Researcher: This antibody Fv is designed against a carboxypeptidase regulatory-like domain-containing protein from Pirellulaceae.

Target: MNTTKPYGYLWLGIVLLGLAPMLGCDKSVATHPVSGKVVLANGSPANGGIVKFRTTSEEGEMVKASGKIQSDGSFQLSTFEDGDGALEGDHEVILFSPASGDGNVSVAPNFASKYRNYETSGLKFAIAPGENDIVIQLEAR

Starting design: VH: QVQLVQSGAEVKKPGASVKVSCKAFGYNIGKYYMHWVRQAPGQGLEWVGWIISFRNRANYAQKFQGRVTMTRDTSISTAYMELSRLRSDDTAVYYCARDSDPSDGFAIWGQGTMVTVSS VL: DIQMTQSPSSVSASVGDRVTIACRASESVLYYLNWYQQRPGKAPQLLIYATDNLESGVPSRFSGSGSGTDFTLTINSLQPEDFATYYCQQDDHRPYTFGGGTKLEIK

How does it sit on the target?

Modeller: The structures and outcomes here all come from computation, not experiment. HC and LC mark the binder's heavy and light chains, and numbering runs sequentially along each chain.

In CDR-H3, HC Asp99, Asp101 and Asp104 form salt bridges with a basic patch on the target's strands, made of Lys52, Arg54 and Lys64. CDR-H2 lies against target Glu61, Val63, Phe80 and Leu87. The LC covers target Ile50, Phe96 and Ala99, and LC Asp92 pairs with target Lys68. This design is the reference until a mutant outranks it.

Researcher: What does aspartate in place of HC Ile52 do?

Modeller: The isoleucine, in CDR-H2, only grazes target Phe80. The mutant ranks lower and has no reliable pose. A charge may be costly to bury beside an aromatic ring.

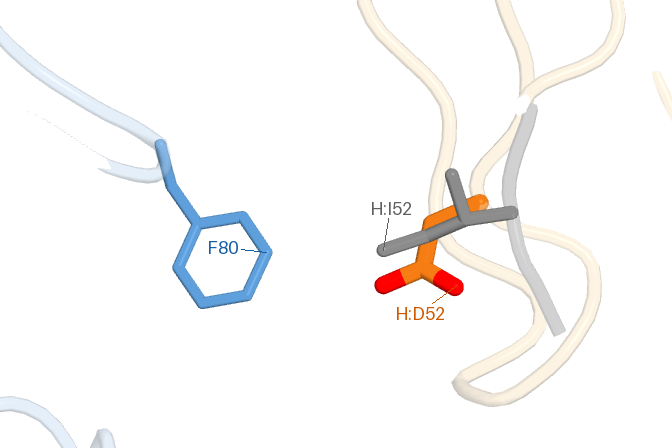
Aspartate (orange) in place of HC Ile52 (gray), overlaid on the reference pose near target Phe80 (blue). In every panel, a dashed line is a polar contact in that particular model; the discussion ignores those that don't recur across predictions.

Researcher: HC Tyr33, in CDR-H1, rests against target Lys64. What about glutamate there?

Modeller: Predicted binding is unchanged, so the tyrosine stays. The pose shifts, and the glutamate finds no lasting contact. An opposite charge nearby does not guarantee a salt bridge.

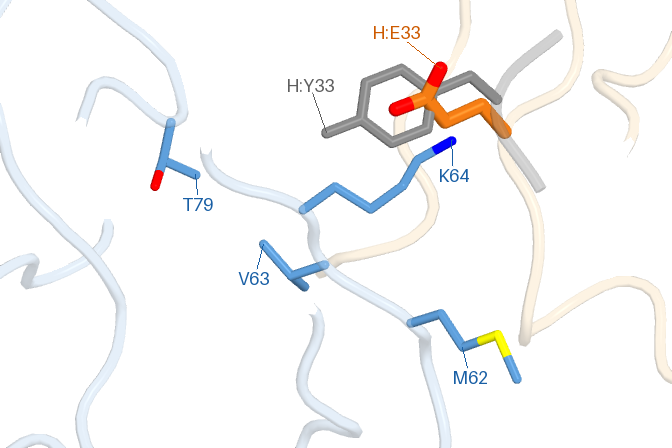
Glutamate in place of HC Tyr33, with target Met62, Val63, Lys64 and Thr79.

Researcher: And alanine in place of HC Asp104?

Modeller: That aspartate bridges target Lys52 and Lys64. The edit is expected to reduce affinity. No dependable pose emerges, probably because a methyl group leaves those lysines without the charge they share.

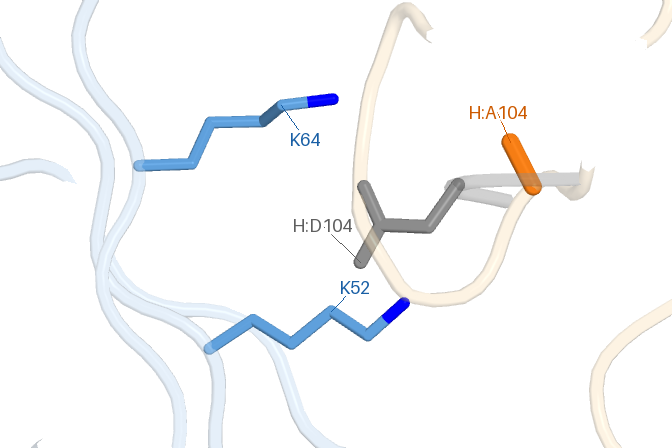
Alanine in place of HC Asp104, overlaid on the reference pose with target Lys52 and Lys64.

Researcher: How does histidine in place of LC Arg94 fare?

Modeller: This CDR-L3 arginine hydrogen-bonds to the backbone of target Phe80. The edit is predicted to be neutral and is not kept. Histidine holds no stable contact, and the pose moves: LC Tyr31 leaves target Ile50 and Ala99, and LC Thr51 also leaves Ala99. The contacts do not explain why these losses are tolerated.

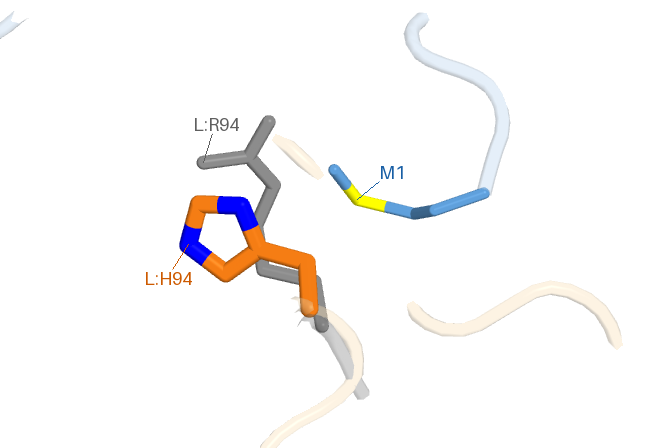
Histidine in place of LC Arg94, with the reference binder overlaid on the new pose and target Met1 shown.

Researcher: HC Arg57, in CDR-H2, lies against target Phe80. What if it becomes aspartate?

Modeller: Computed binding goes down, and the binder cannot be placed with confidence. Arginine's long, positive side chain suits an aromatic ring, and a short carboxylate is probably a poor substitute.

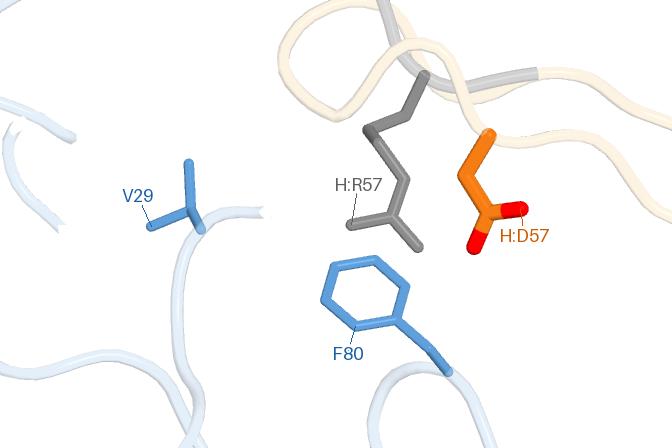
Aspartate in place of HC Arg57, with target Val29 and Phe80.

Researcher: What about serine in place of HC Asp99?

Modeller: The aspartate forms a salt bridge with target Lys64. This edit is predicted to be deleterious, and the pose is uncertain. A neutral hydroxyl apparently cannot replace the charge, even with HC Asp104 still present.

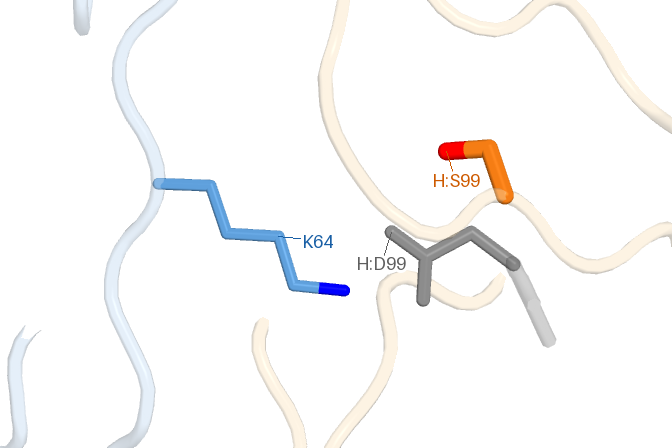
Serine in place of HC Asp99, with target Lys64.

Researcher: And valine in place of HC Ser53?

Modeller: This CDR-H2 serine sits against target Glu61. Predicted binding is reduced, with no trustworthy pose to inspect. A branched, nonpolar side chain may fit badly beside the carboxylate.

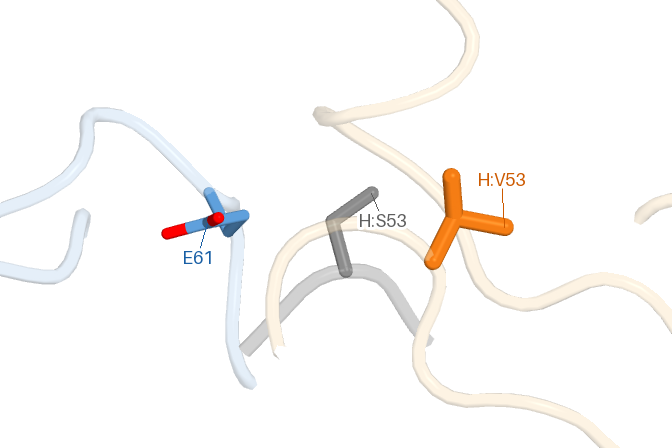
Valine in place of HC Ser53, overlaid on the reference pose with target Glu61.

Researcher: What does arginine do in place of HC Tyr33, the ring against target Lys64?

Modeller: The mutant ranks about level with the reference and is set aside. Arginine has no consistent partner, while LC Tyr31 picks up contact with target Ser97. In this background, a long side chain of either charge seems able to stand in for the ring.

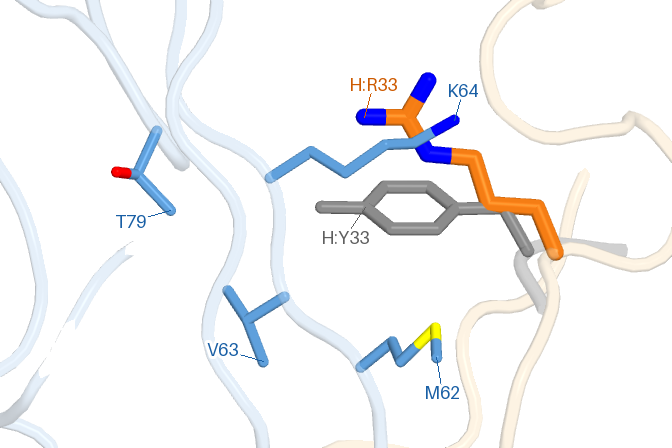
Arginine in place of HC Tyr33, with target Met62, Val63, Lys64 and Thr79.

Researcher: How about asparagine in place of HC Ser53, next to target Glu61?

Modeller: Computed binding holds steady, so the starting design is still the reference. Asparagine keeps the Glu61 contact, although the pose shifts and the LC loses packing against target Ile50 and Ala99. Comparison with valine suggests that this spot accepts a neutral polar group more readily.

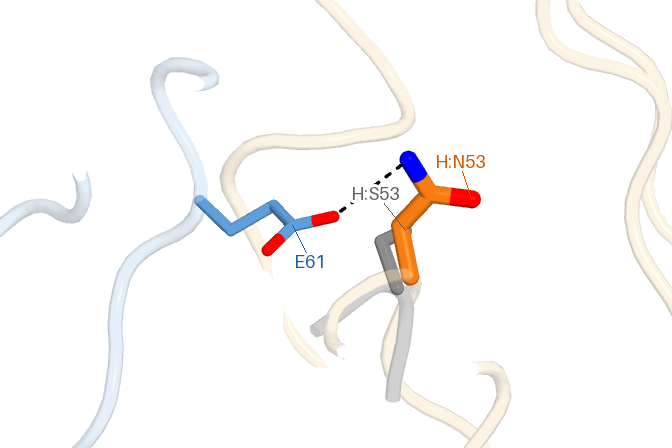
Asparagine in place of HC Ser53, with target Glu61.

Researcher: What happens with asparagine in place of HC Pro102?

Modeller: This CDR-H3 proline nestles against target Ile94, Phe96 and Tyr118, and its backbone hydrogen-bonds to target Lys52. The mutant ranks far higher and becomes the reference.

Asparagine lies against target Asn117 and hydrogen-bonds both to it and to the backbone of target Tyr118. The backbone of HC Ser100 gains a hydrogen bond to target Lys64, while HC Asp101 loses its salt bridge with target Arg54 and its packing against Tyr118. The new bonds, perhaps helped by freeing the loop from proline's ring, seem to outweigh those losses.

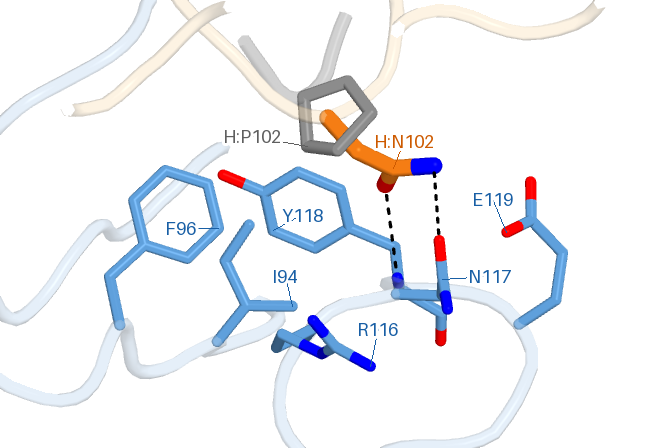
Asparagine in place of HC Pro102, with target Ile94, Phe96, Asn117 and Tyr118.

Researcher: On that reference, what does alanine in place of HC Tyr33 do?

Modeller: The tyrosine now hydrogen-bonds to the backbone of target Lys64 as well as resting against that residue. Computed binding goes down sharply. Alanine merely brushes target Glu61. The backbone bond to target Met62 passes from HC Gly30 to HC Lys31, and HC Tyr32 settles against Met62.

A methyl group probably leaves a gap that longer side chains can fill. However, glutamate and arginine belong to the earlier background, so the position may also matter more now.

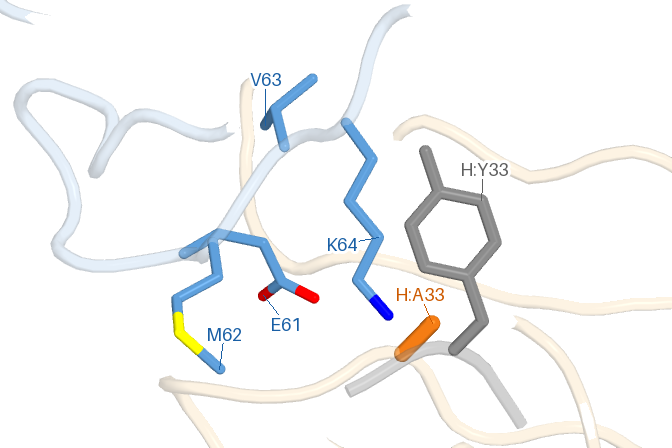
Alanine in place of HC Tyr33, with target Glu61, Met62, Val63 and Lys64.

Researcher: And tyrosine in place of HC Lys31?

Modeller: In the reference, this CDR-H1 lysine makes only glancing contact with target Thr56, Gly60 and Met62. The edit is expected to reduce affinity greatly, and it yields no convincing pose. Such light contacts do not explain so large an effect. The charge may complement target Glu59 and Glu61, or the ring may crowd their loop.

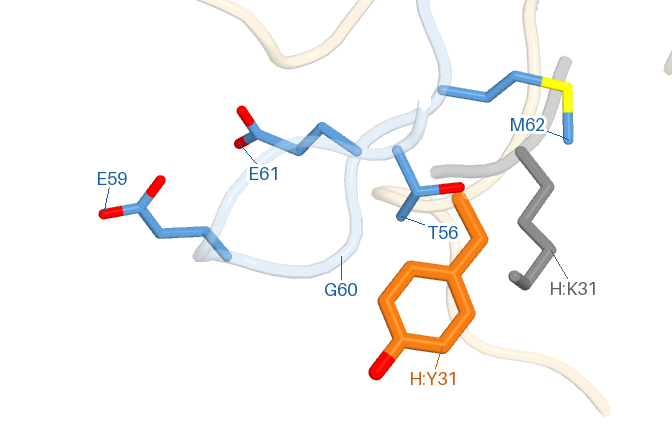
Tyrosine in place of HC Lys31, with target Thr56, Glu59, Gly60, Glu61 and Met62.

Researcher: What about tyrosine in place of HC Phe54?

Modeller: This CDR-H2 ring sits among target Val29, Ser57, Val63, Phe80 and Leu87. Predicted binding is improved, and the edit joins HC Asn102 in the reference. Tyrosine keeps those contacts except Val29, which HC Arg55 also stops packing against. No new hydrogen bond appears, so the cause is unclear. The hydroxyl may simply suit the patch's exposed edge.

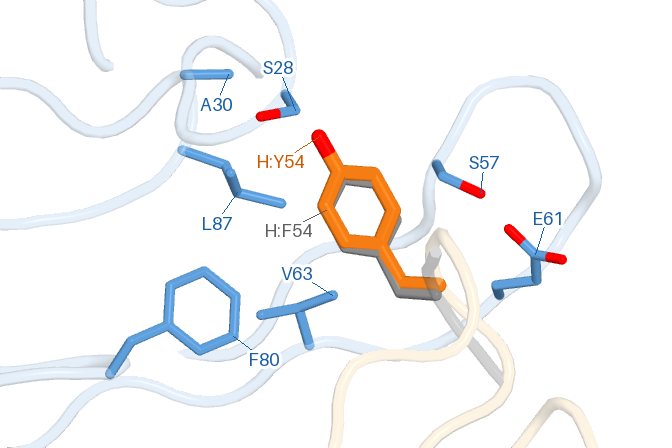
Tyrosine in place of HC Phe54, with target Ser57, Val63, Phe80 and Leu87.

Researcher: HC Ser53 still touches target Glu61. How does aspartate in its place compare?

Modeller: It is predicted to be strongly deleterious. Aspartate stays against Glu61, bringing like charges together. HC Gly30 loses its backbone bond with target Met62, and HC Tyr54 comes off target Phe80. Repulsion is the likely cause, since the similarly sized but uncharged asparagine is tolerated in the starting design.

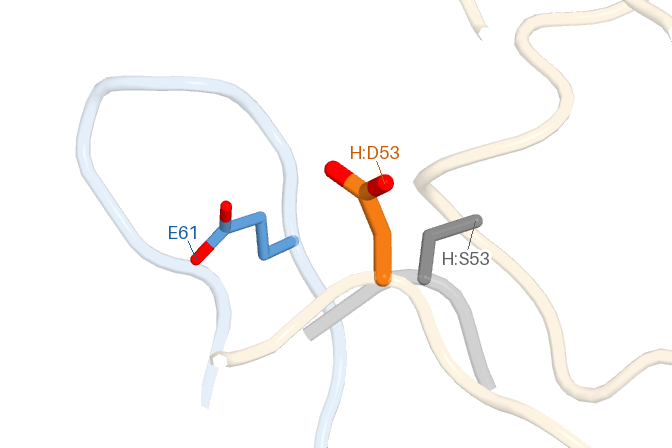
Aspartate in place of HC Ser53, with target Glu61.

Researcher: And glycine in place of HC Arg55?

Modeller: This CDR-H2 arginine just skims target Lys27, Ser28, Val29 and Glu61. Predicted binding is unchanged, and the reference keeps arginine. Glycine scarcely reaches Lys27, while HC Tyr54 gains packing against that lysine. The arginine side chain appears to contribute little.

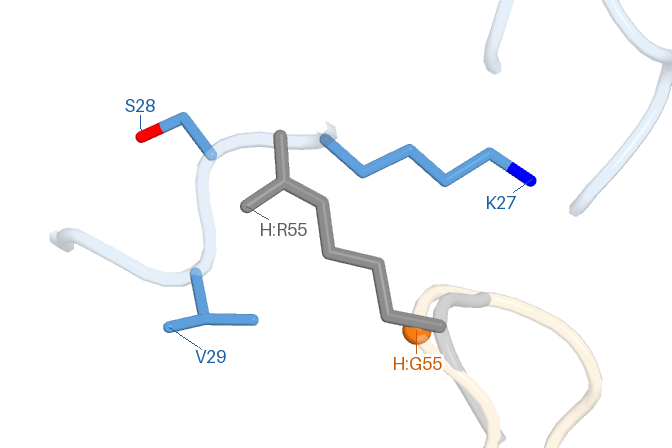
Glycine in place of HC Arg55, with target Lys27, Ser28 and Val29.

Researcher: What does serine in place of LC Leu30 do?

Modeller: The leucine, in CDR-L1, leans on target Lys68. The edit is expected to enhance affinity greatly and is kept. Serine maintains that contact, and LC Tyr32 gains a hydrogen bond to target Ser66. A small polar residue may suit the lysine's surroundings and give the tyrosine room to settle.

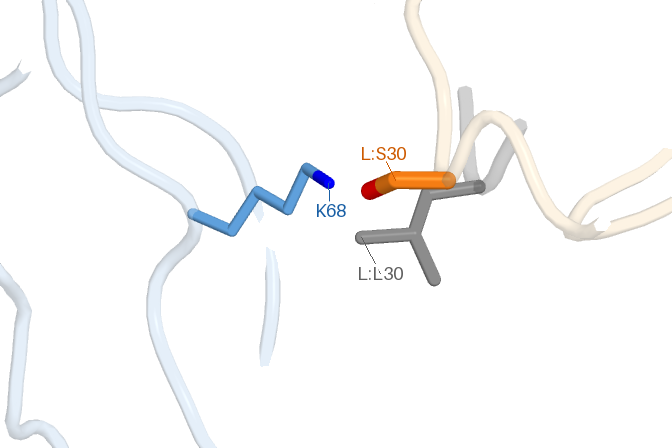
Serine in place of LC Leu30, with target Lys68.

Researcher: Which design ranks highest overall?

Modeller: The one combining HC Asn102, HC Tyr54 and LC Ser30. It ranks far higher than the start, and its interface is predicted with confidence.

Final design: VH: QVQLVQSGAEVKKPGASVKVSCKAFGYNIGKYYMHWVRQAPGQGLEWVGWIISYRNRANYAQKFQGRVTMTRDTSISTAYMELSRLRSDDTAVYYCARDSDNSDGFAIWGQGTMVTVSS VL: DIQMTQSPSSVSASVGDRVTIACRASESVSYYLNWYQQRPGKAPQLLIYATDNLESGVPSRFSGSGSGTDFTLTINSLQPEDFATYYCQQDDHRPYTFGGGTKLEIK

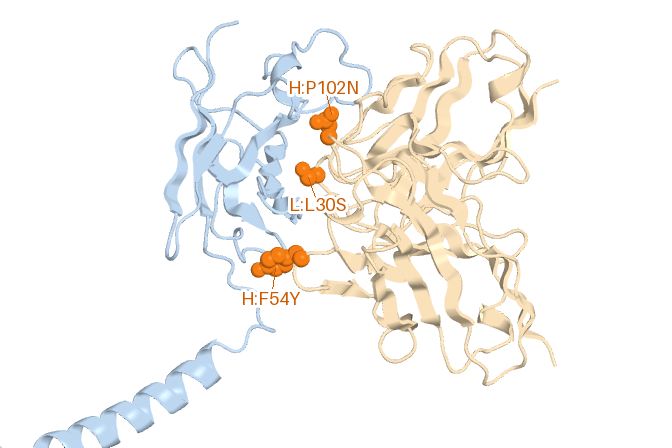
The final complex, with the target pale blue, the binder pale orange and the side chains that differ from the start as orange spheres.

Researcher: So what does this target want from a binder?

Modeller: The predictions favor an acidic CDR-H3, with HC Asp99 meeting target Lys64 and HC Asp104 meeting both Lys52 and Lys64. Between them, they prefer HC Asn102, whose amide reaches target Asn117 and Tyr118, over proline.

Aromatic rings supply much of the surrounding packing: HC Tyr33 on target Lys64, HC Tyr54 on target Val63, Phe80 and Leu87, and the unvaried LC Tyr31 and Tyr32 around target Ile50. Small, neutral polar side chains are favored at HC position 53, beside target Glu61, and LC position 30, beside target Lys68. HC Arg55 and LC Arg94 appear more forgiving.

The predictions argue against removing the charge of HC Asp99 or Asp104, and against aspartate at HC positions 52 and 57, near target Phe80. They also disfavor aspartate or valine in place of HC Ser53, a bulky ring in place of HC Lys31, and trimming HC Tyr33 to alanine.